The binder covers a patch of an MPN domain-containing protein from bacteria, where helices and their neighboring loops present a mixture of hydrophobic and positively charged side chains. It is a 71-residue minibinder that meets this surface with its strands and the loops between them.

Target: MTEVITSLSEPLSLIRRKLPLRLKVIRPVFETLKVKELPAGYLDEAFTSPRKVAEMLAFLKAESKEYFMALHLDNKNRLLCLDRVSVGSLSASIVHPREVFKSALLSSAAGLVLVHNHPSGQTEPSHEDEEVTTRLVKAGEMLGIHVLDHIILGDGFFSFAEQGLL

Starting binder: REVEVYRVEKGDKTYIILEGGGRELFVIVANRKTDRAHLLLFDDDNDSLRFLQEFPTEDVEFEIDLIRRFF

All structures and effects on binding here are a prediction model's estimates, not measurements. Every change is in the binder, and each design is built on and compared with the reference, the best design so far.

## Design 1

Binder F42, in strand 4, packs against target P97, R98, F101, A139 and L143, while loop residue D44 grazes target R98. What does F42Y+D44V do?

Result: Computed binding goes down, and the model cannot place the binder confidently. A hydroxyl may suit this largely nonpolar site poorly, or losing an acid near the arginine may be the cost.

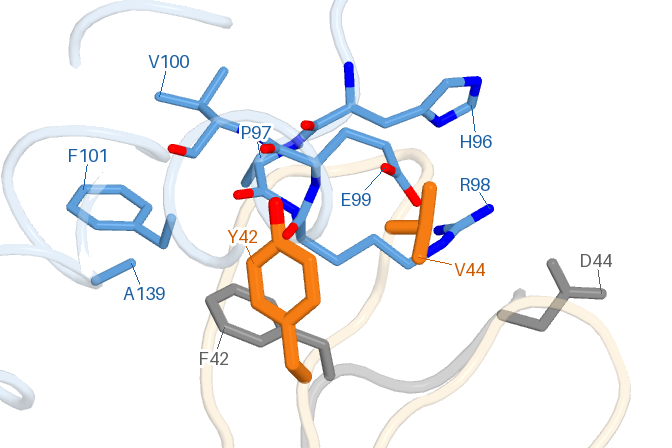
F42Y+D44V on the reference pose near target P97, R98 and F101, with old side chains gray, new ones orange and target residues blue. Only one of the repeated predictions is pictured each time, with dashes for its possible hydrogen bonds; the discussion ignores those that don't recur across predictions.

## Design 2

In strand 1, E4 lies against target I26. In strand 5, D47 hydrogen-bonds to target H96, packs against P97 and forms a salt bridge with R98. How does E4Y+D47S fare?

Result: Predicted affinity rises, making this the reference. The binder shifts: Y4 contacts target K24 and I26, S47 meets target R135, and binder D44 settles against target R98. An aromatic ring plausibly covers isoleucine better than an acid does, though either change could be responsible.

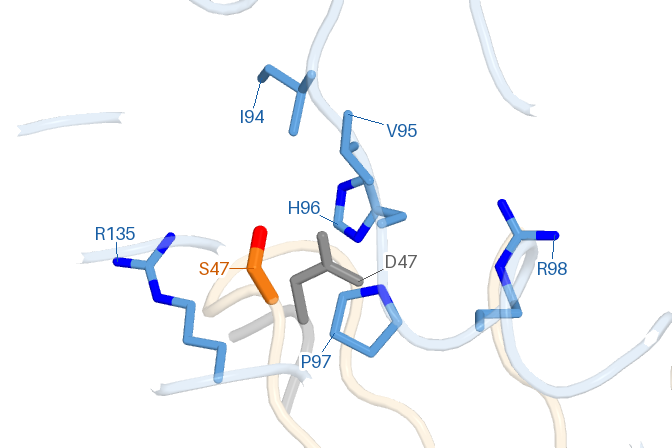
D47S beside target H96, P97, R98 and R135.

## Design 3

Neither H38 in strand 4 nor I64 in the binder's helix has a steady target contact. Does H38R+I64V matter?

Result: Computed binding goes up, and both changes are kept. Neither new residue holds a steady contact either, so the interface offers no explanation.

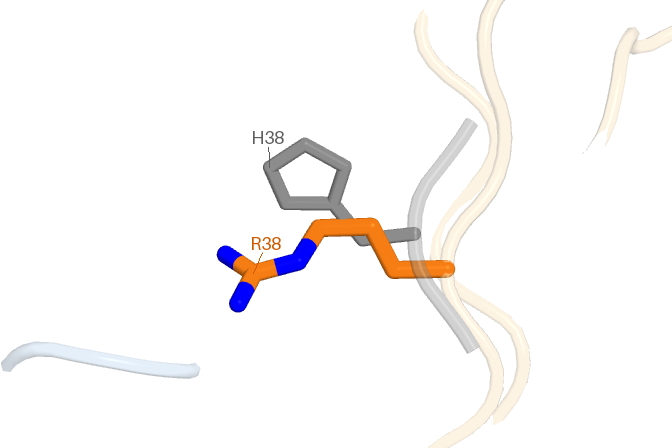
H38R, with no target residue close enough to draw.

## Design 4

L25, in strand 3, rests on target R98 and K102. What happens with L25A?

Result: This single change raises predicted affinity and joins the reference. A25 touches only target R98, while binder E19 gains a salt bridge to that arginine and binder D44 a backbone hydrogen bond to target H96. Although a few other contacts are lost, the smaller side chain probably leaves room for these polar pairings.

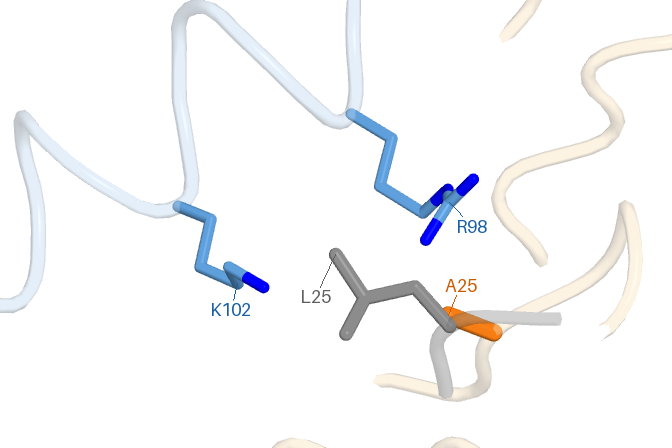
L25A next to target R98 and K102.

## Design 5

Y6, in strand 1, packs against target I26 and L106, and loop residue R23 only brushes target H96. What follows from Y6R+R23Y?

Result: Computed binding drops sharply, with no reliable placement. Arginine is probably a poor partner for two aliphatic side chains, but R23Y may contribute.

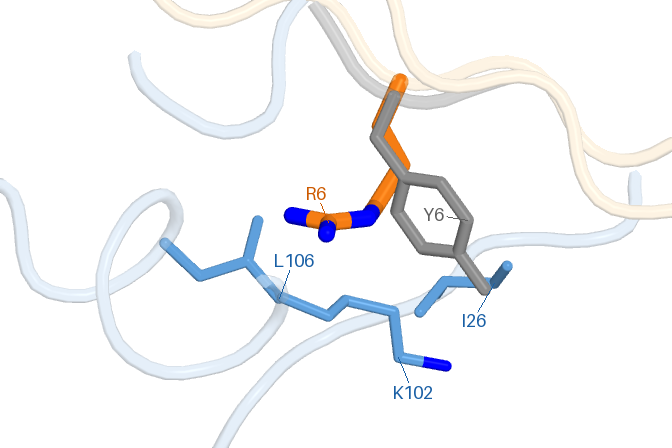
Y6R on the reference pose near target I26, K102 and L106.

## Design 6

K10, in strand 1, hydrogen-bonds to the backbone of target A109, and R23 has just its light touch on target H96. How does K10V+R23Y compare?

Result: Predicted affinity falls steeply, and the pose is uncertain. Valine's side chain cannot donate that hydrogen bond. However, design 5 shares R23Y, which could account for both losses.

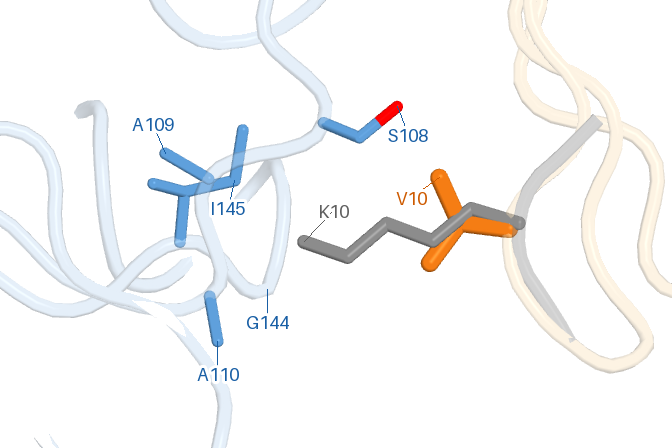
K10V on the reference pose near target S108, A109 and A110.

## Design 7

In strand 5, S48 grazes target P97, while L49 nestles against target A139, M142 and L143. What is the effect of S48W+L49W?

Result: Computed binding goes far down, leaving no trustworthy pose. Two adjacent tryptophans may be too bulky to sit against the target's helix.

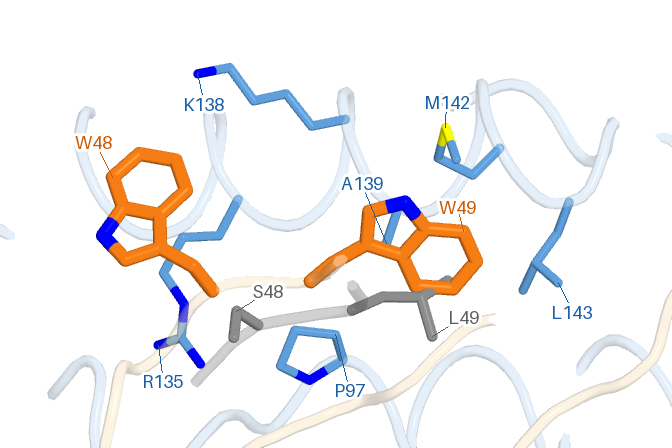
S48W+L49W near target P97, A139, M142 and L143.

## Design 8

E19, in strand 2, forms salt bridges with target R98 and K102. V29, in strand 3, has marginal contact with target L143. Where does E19I+V29L lead?

Result: The fall in predicted affinity is large, and the binder has no dependable position. Removing the partner of two positive charges is the likelier cause, although V29L is not tested alone.

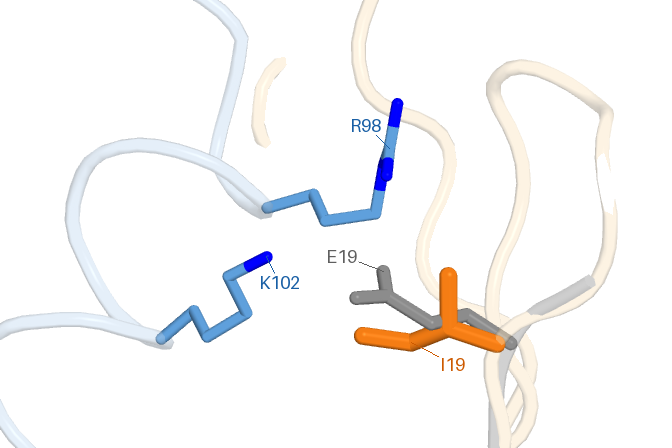
E19I on the reference pose near target R98 and K102.

## Design 9

Y6 covers target I26 and L106, and L49 touches target A139, M142 and L143. What does Y6V+L49V bring?

Result: Computed binding goes down heavily. In a shifted pose, V6 keeps both partners, but V49 no longer reaches target L143, which binder L40 now contacts. The valines are hydrophobic, yet one or both may be too small to fill the space.

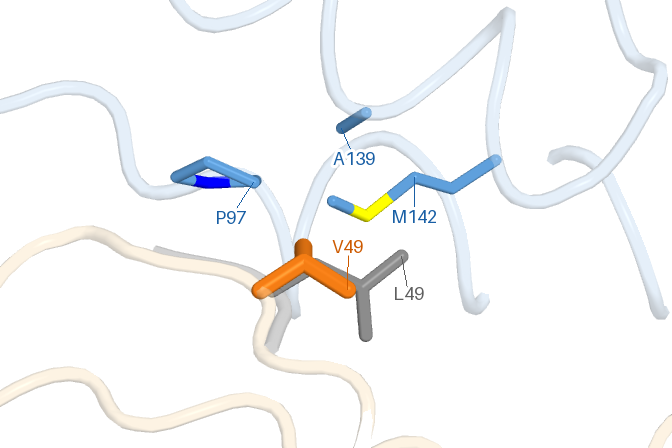
L49V near target P97, A139 and M142, with the old binder laid onto the new pose.

## Design 10

Y15, in strand 2, packs against target L105 and L143 and hydrogen-bonds to the backbone of the latter. How does Y15D perform?

Result: Predicted affinity plunges, and no confident pose emerges. This single change shows that the position matters, probably because the ring covers the leucines while its hydroxyl reaches the backbone. A short, charged aspartate is ill suited to both jobs.

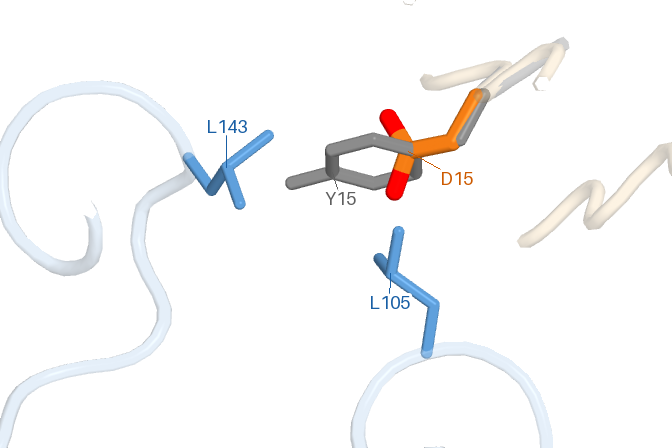
Y15D on the reference pose near target L105 and L143.

## Design 11

Y15 has those same contacts, while D44 lies against target H96, bonds to it through the backbone and pairs with target R98. What about Y15R+D44P?

Result: Again computed binding goes far down, with the placement unresolved. Like aspartate, arginine puts a charge by the leucines, and proline removes both an acid and a backbone NH. Either could be enough.

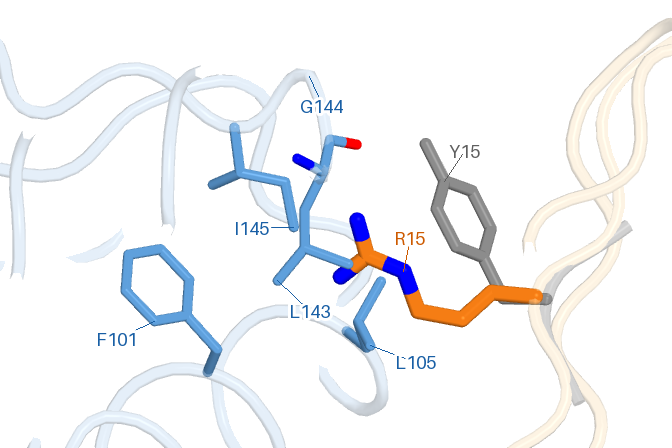
Y15R on the reference pose near target F101, L105 and L143.

## Design 12

A25 touches target R98. S47 now hydrogen-bonds to target H96 and, through the backbone, to R135, which it also packs against. How does A25L+S47N turn out?

Result: Predicted affinity falls. L25 regains target K102, and N47 adds hydrogen bonds to the backbone of target A92 and V95, but binder D44 loses target H96. Added contacts need not help: the larger residues may displace others, consistent with design 4.

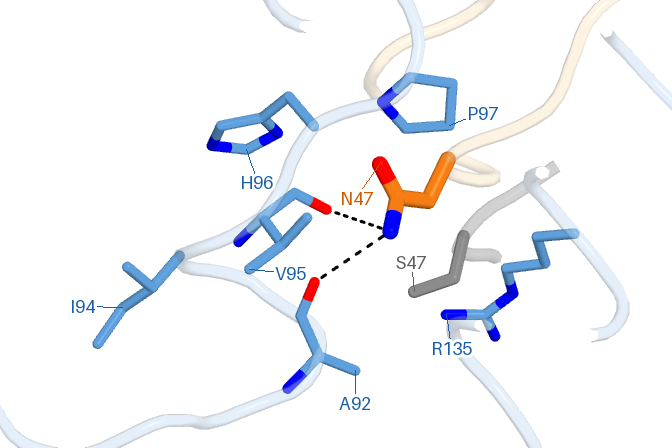
S47N among target A92, V95, H96 and R135.

## Design 13

Loop residues G22 and N46 only skim target R98 and R135, respectively. Does G22R+N46H make a difference?

Result: Computed binding goes down by a wide margin. The new residues remain peripheral, yet binder F42 loses target F101 and binder D44 loses target H96. Replacing a flexible glycine, or adding positive charge near target R98, may unsettle the fit.

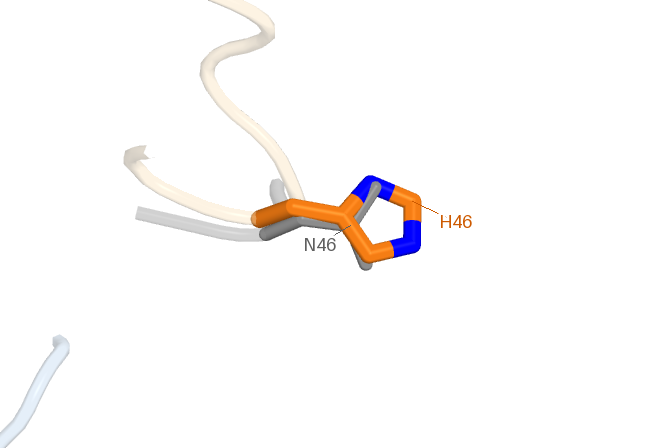
N46H, with no target residue within drawing range.

## Design 14

F42 sits against target P97, R98, F101 and L143. What does F42N do?

Result: A steep fall in predicted affinity follows, and the model finds no convincing pose. Asparagine is smaller and polar, so it presumably leaves this patch poorly covered. Together with design 1, this suggests a preference for a large, wholly nonpolar side chain.

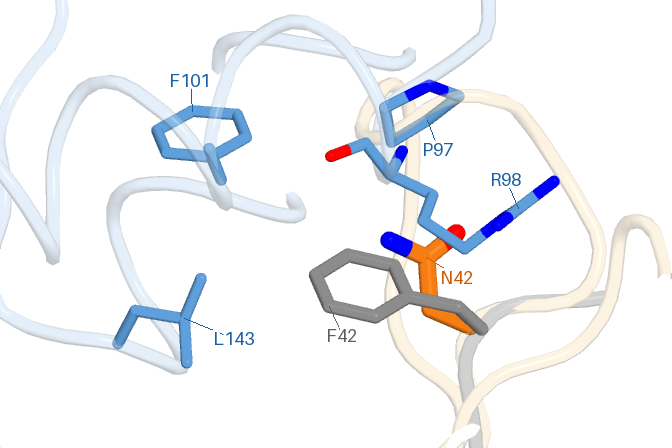
F42N on the reference pose near target P97, R98, F101 and L143.

## Design 15

Y4 rests on target I26, and S47 links target H96 and R135. What happens when Y4E+S47D restores the starting residues?

Result: Computed binding goes down sharply, and the pose becomes doubtful. This agrees with design 2 without separating the two positions. The shifted interface may have come to depend on the ring, the compact serine or both.

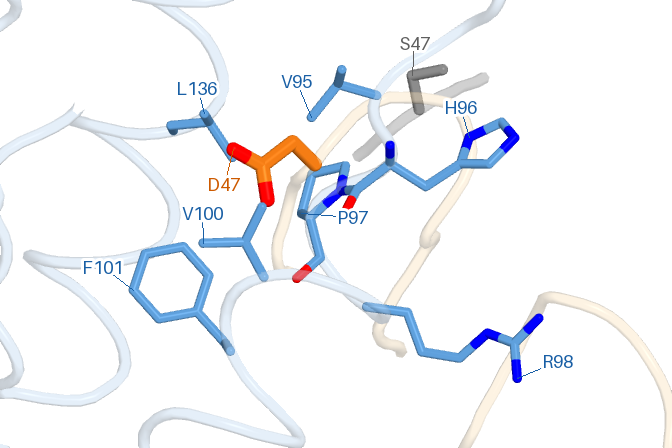
S47D on the reference pose near target H96, P97 and R98.

## Design 16

E24, in strand 3, has no steady target contact, and R38 just grazes target M142. How does E24L+R38H fare?

Result: Predicted affinity rises, and this becomes the reference. L24 merely brushes target R98 and H38 makes no lasting contact, which leaves the gain unexplained. Since swaps in both directions at position 38 accompany gains, neither residue there is clearly preferred.

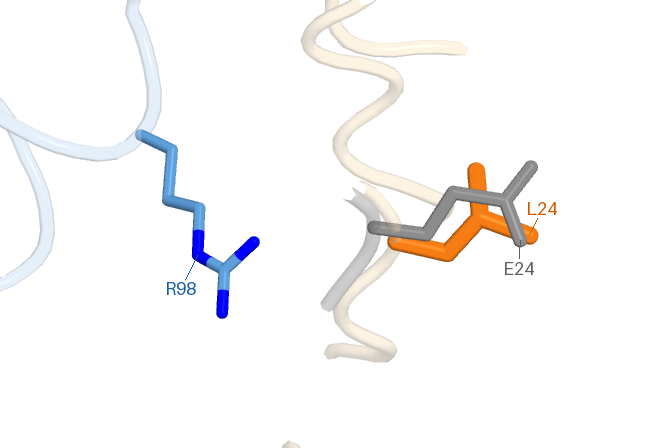
E24L near target R98.

## Design 17

K10 hydrogen-bonds to the backbone of target A109, while S47 bonds to target H96 and packs against R135. What is the outcome of K10L+S47N?

Result: There is a large drop in computed binding. L10 contacts target S108 but loses the hydrogen bond. N47 adds one to the backbone of target V95, while binder D44 loses its bond to target H96. That loss also appears in design 12, hinting that asparagine disturbs the neighboring loop, though K10L may share the cost.

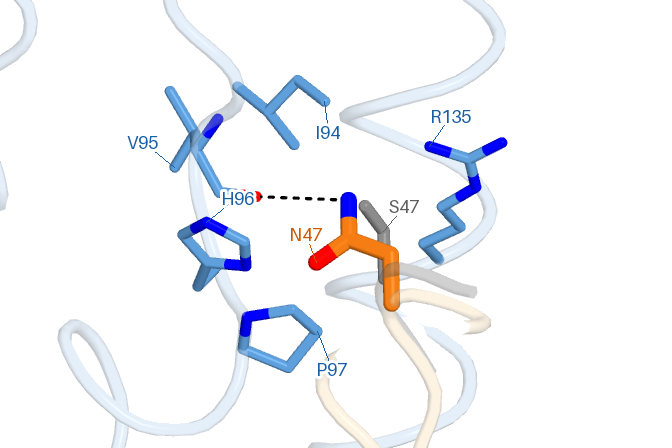
S47N beside target V95, H96 and R135.

## What the target favors

The best overall is design 16, carrying E4Y+E24L+L25A+D47S+I64V. Its predicted affinity is far above that of the start, and its modelled interface is confident.

Final binder: REVYVYRVEKGDKTYIILEGGGRLAFVIVANRKTDRAHLLLFDDDNSSLRFLQEFPTEDVEFEVDLIRRFF

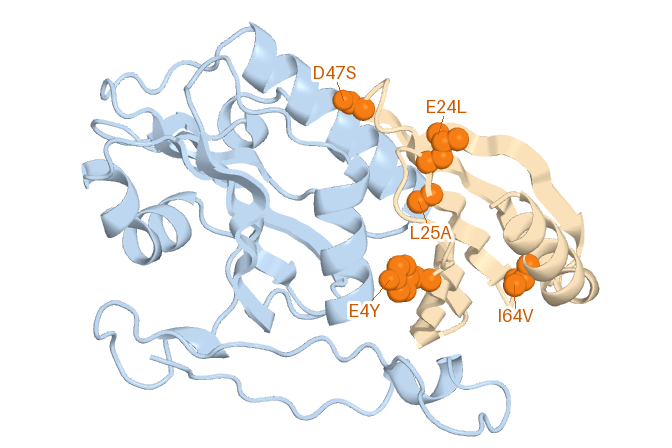
The final complex, with the target pale blue, the binder pale orange and side chains that differ from the start as orange spheres.

The predictions favor well-fitted hydrophobic coverage. Single changes support binder F42 against target P97, R98 and F101, and binder Y15 against target L105 and L143. Paired changes suggest, less firmly, tyrosines at binder positions 4 and 6 for target I26 and L106, and leucine at 49 for target A139, M142 and L143.

Around target H96, R98 and K102, the predictions favor acids at binder positions 19 and 44, with small residues nearby: alanine at 25 and, more tentatively, serine at 47 and glycine at 22. Binder K10 supplies a hydrogen bond to the backbone of target A109. They disfavor charged or small polar replacements for the aromatic residues, loss of those acids, much larger or smaller side chains at 49, and extra bulk near target H96 and R98.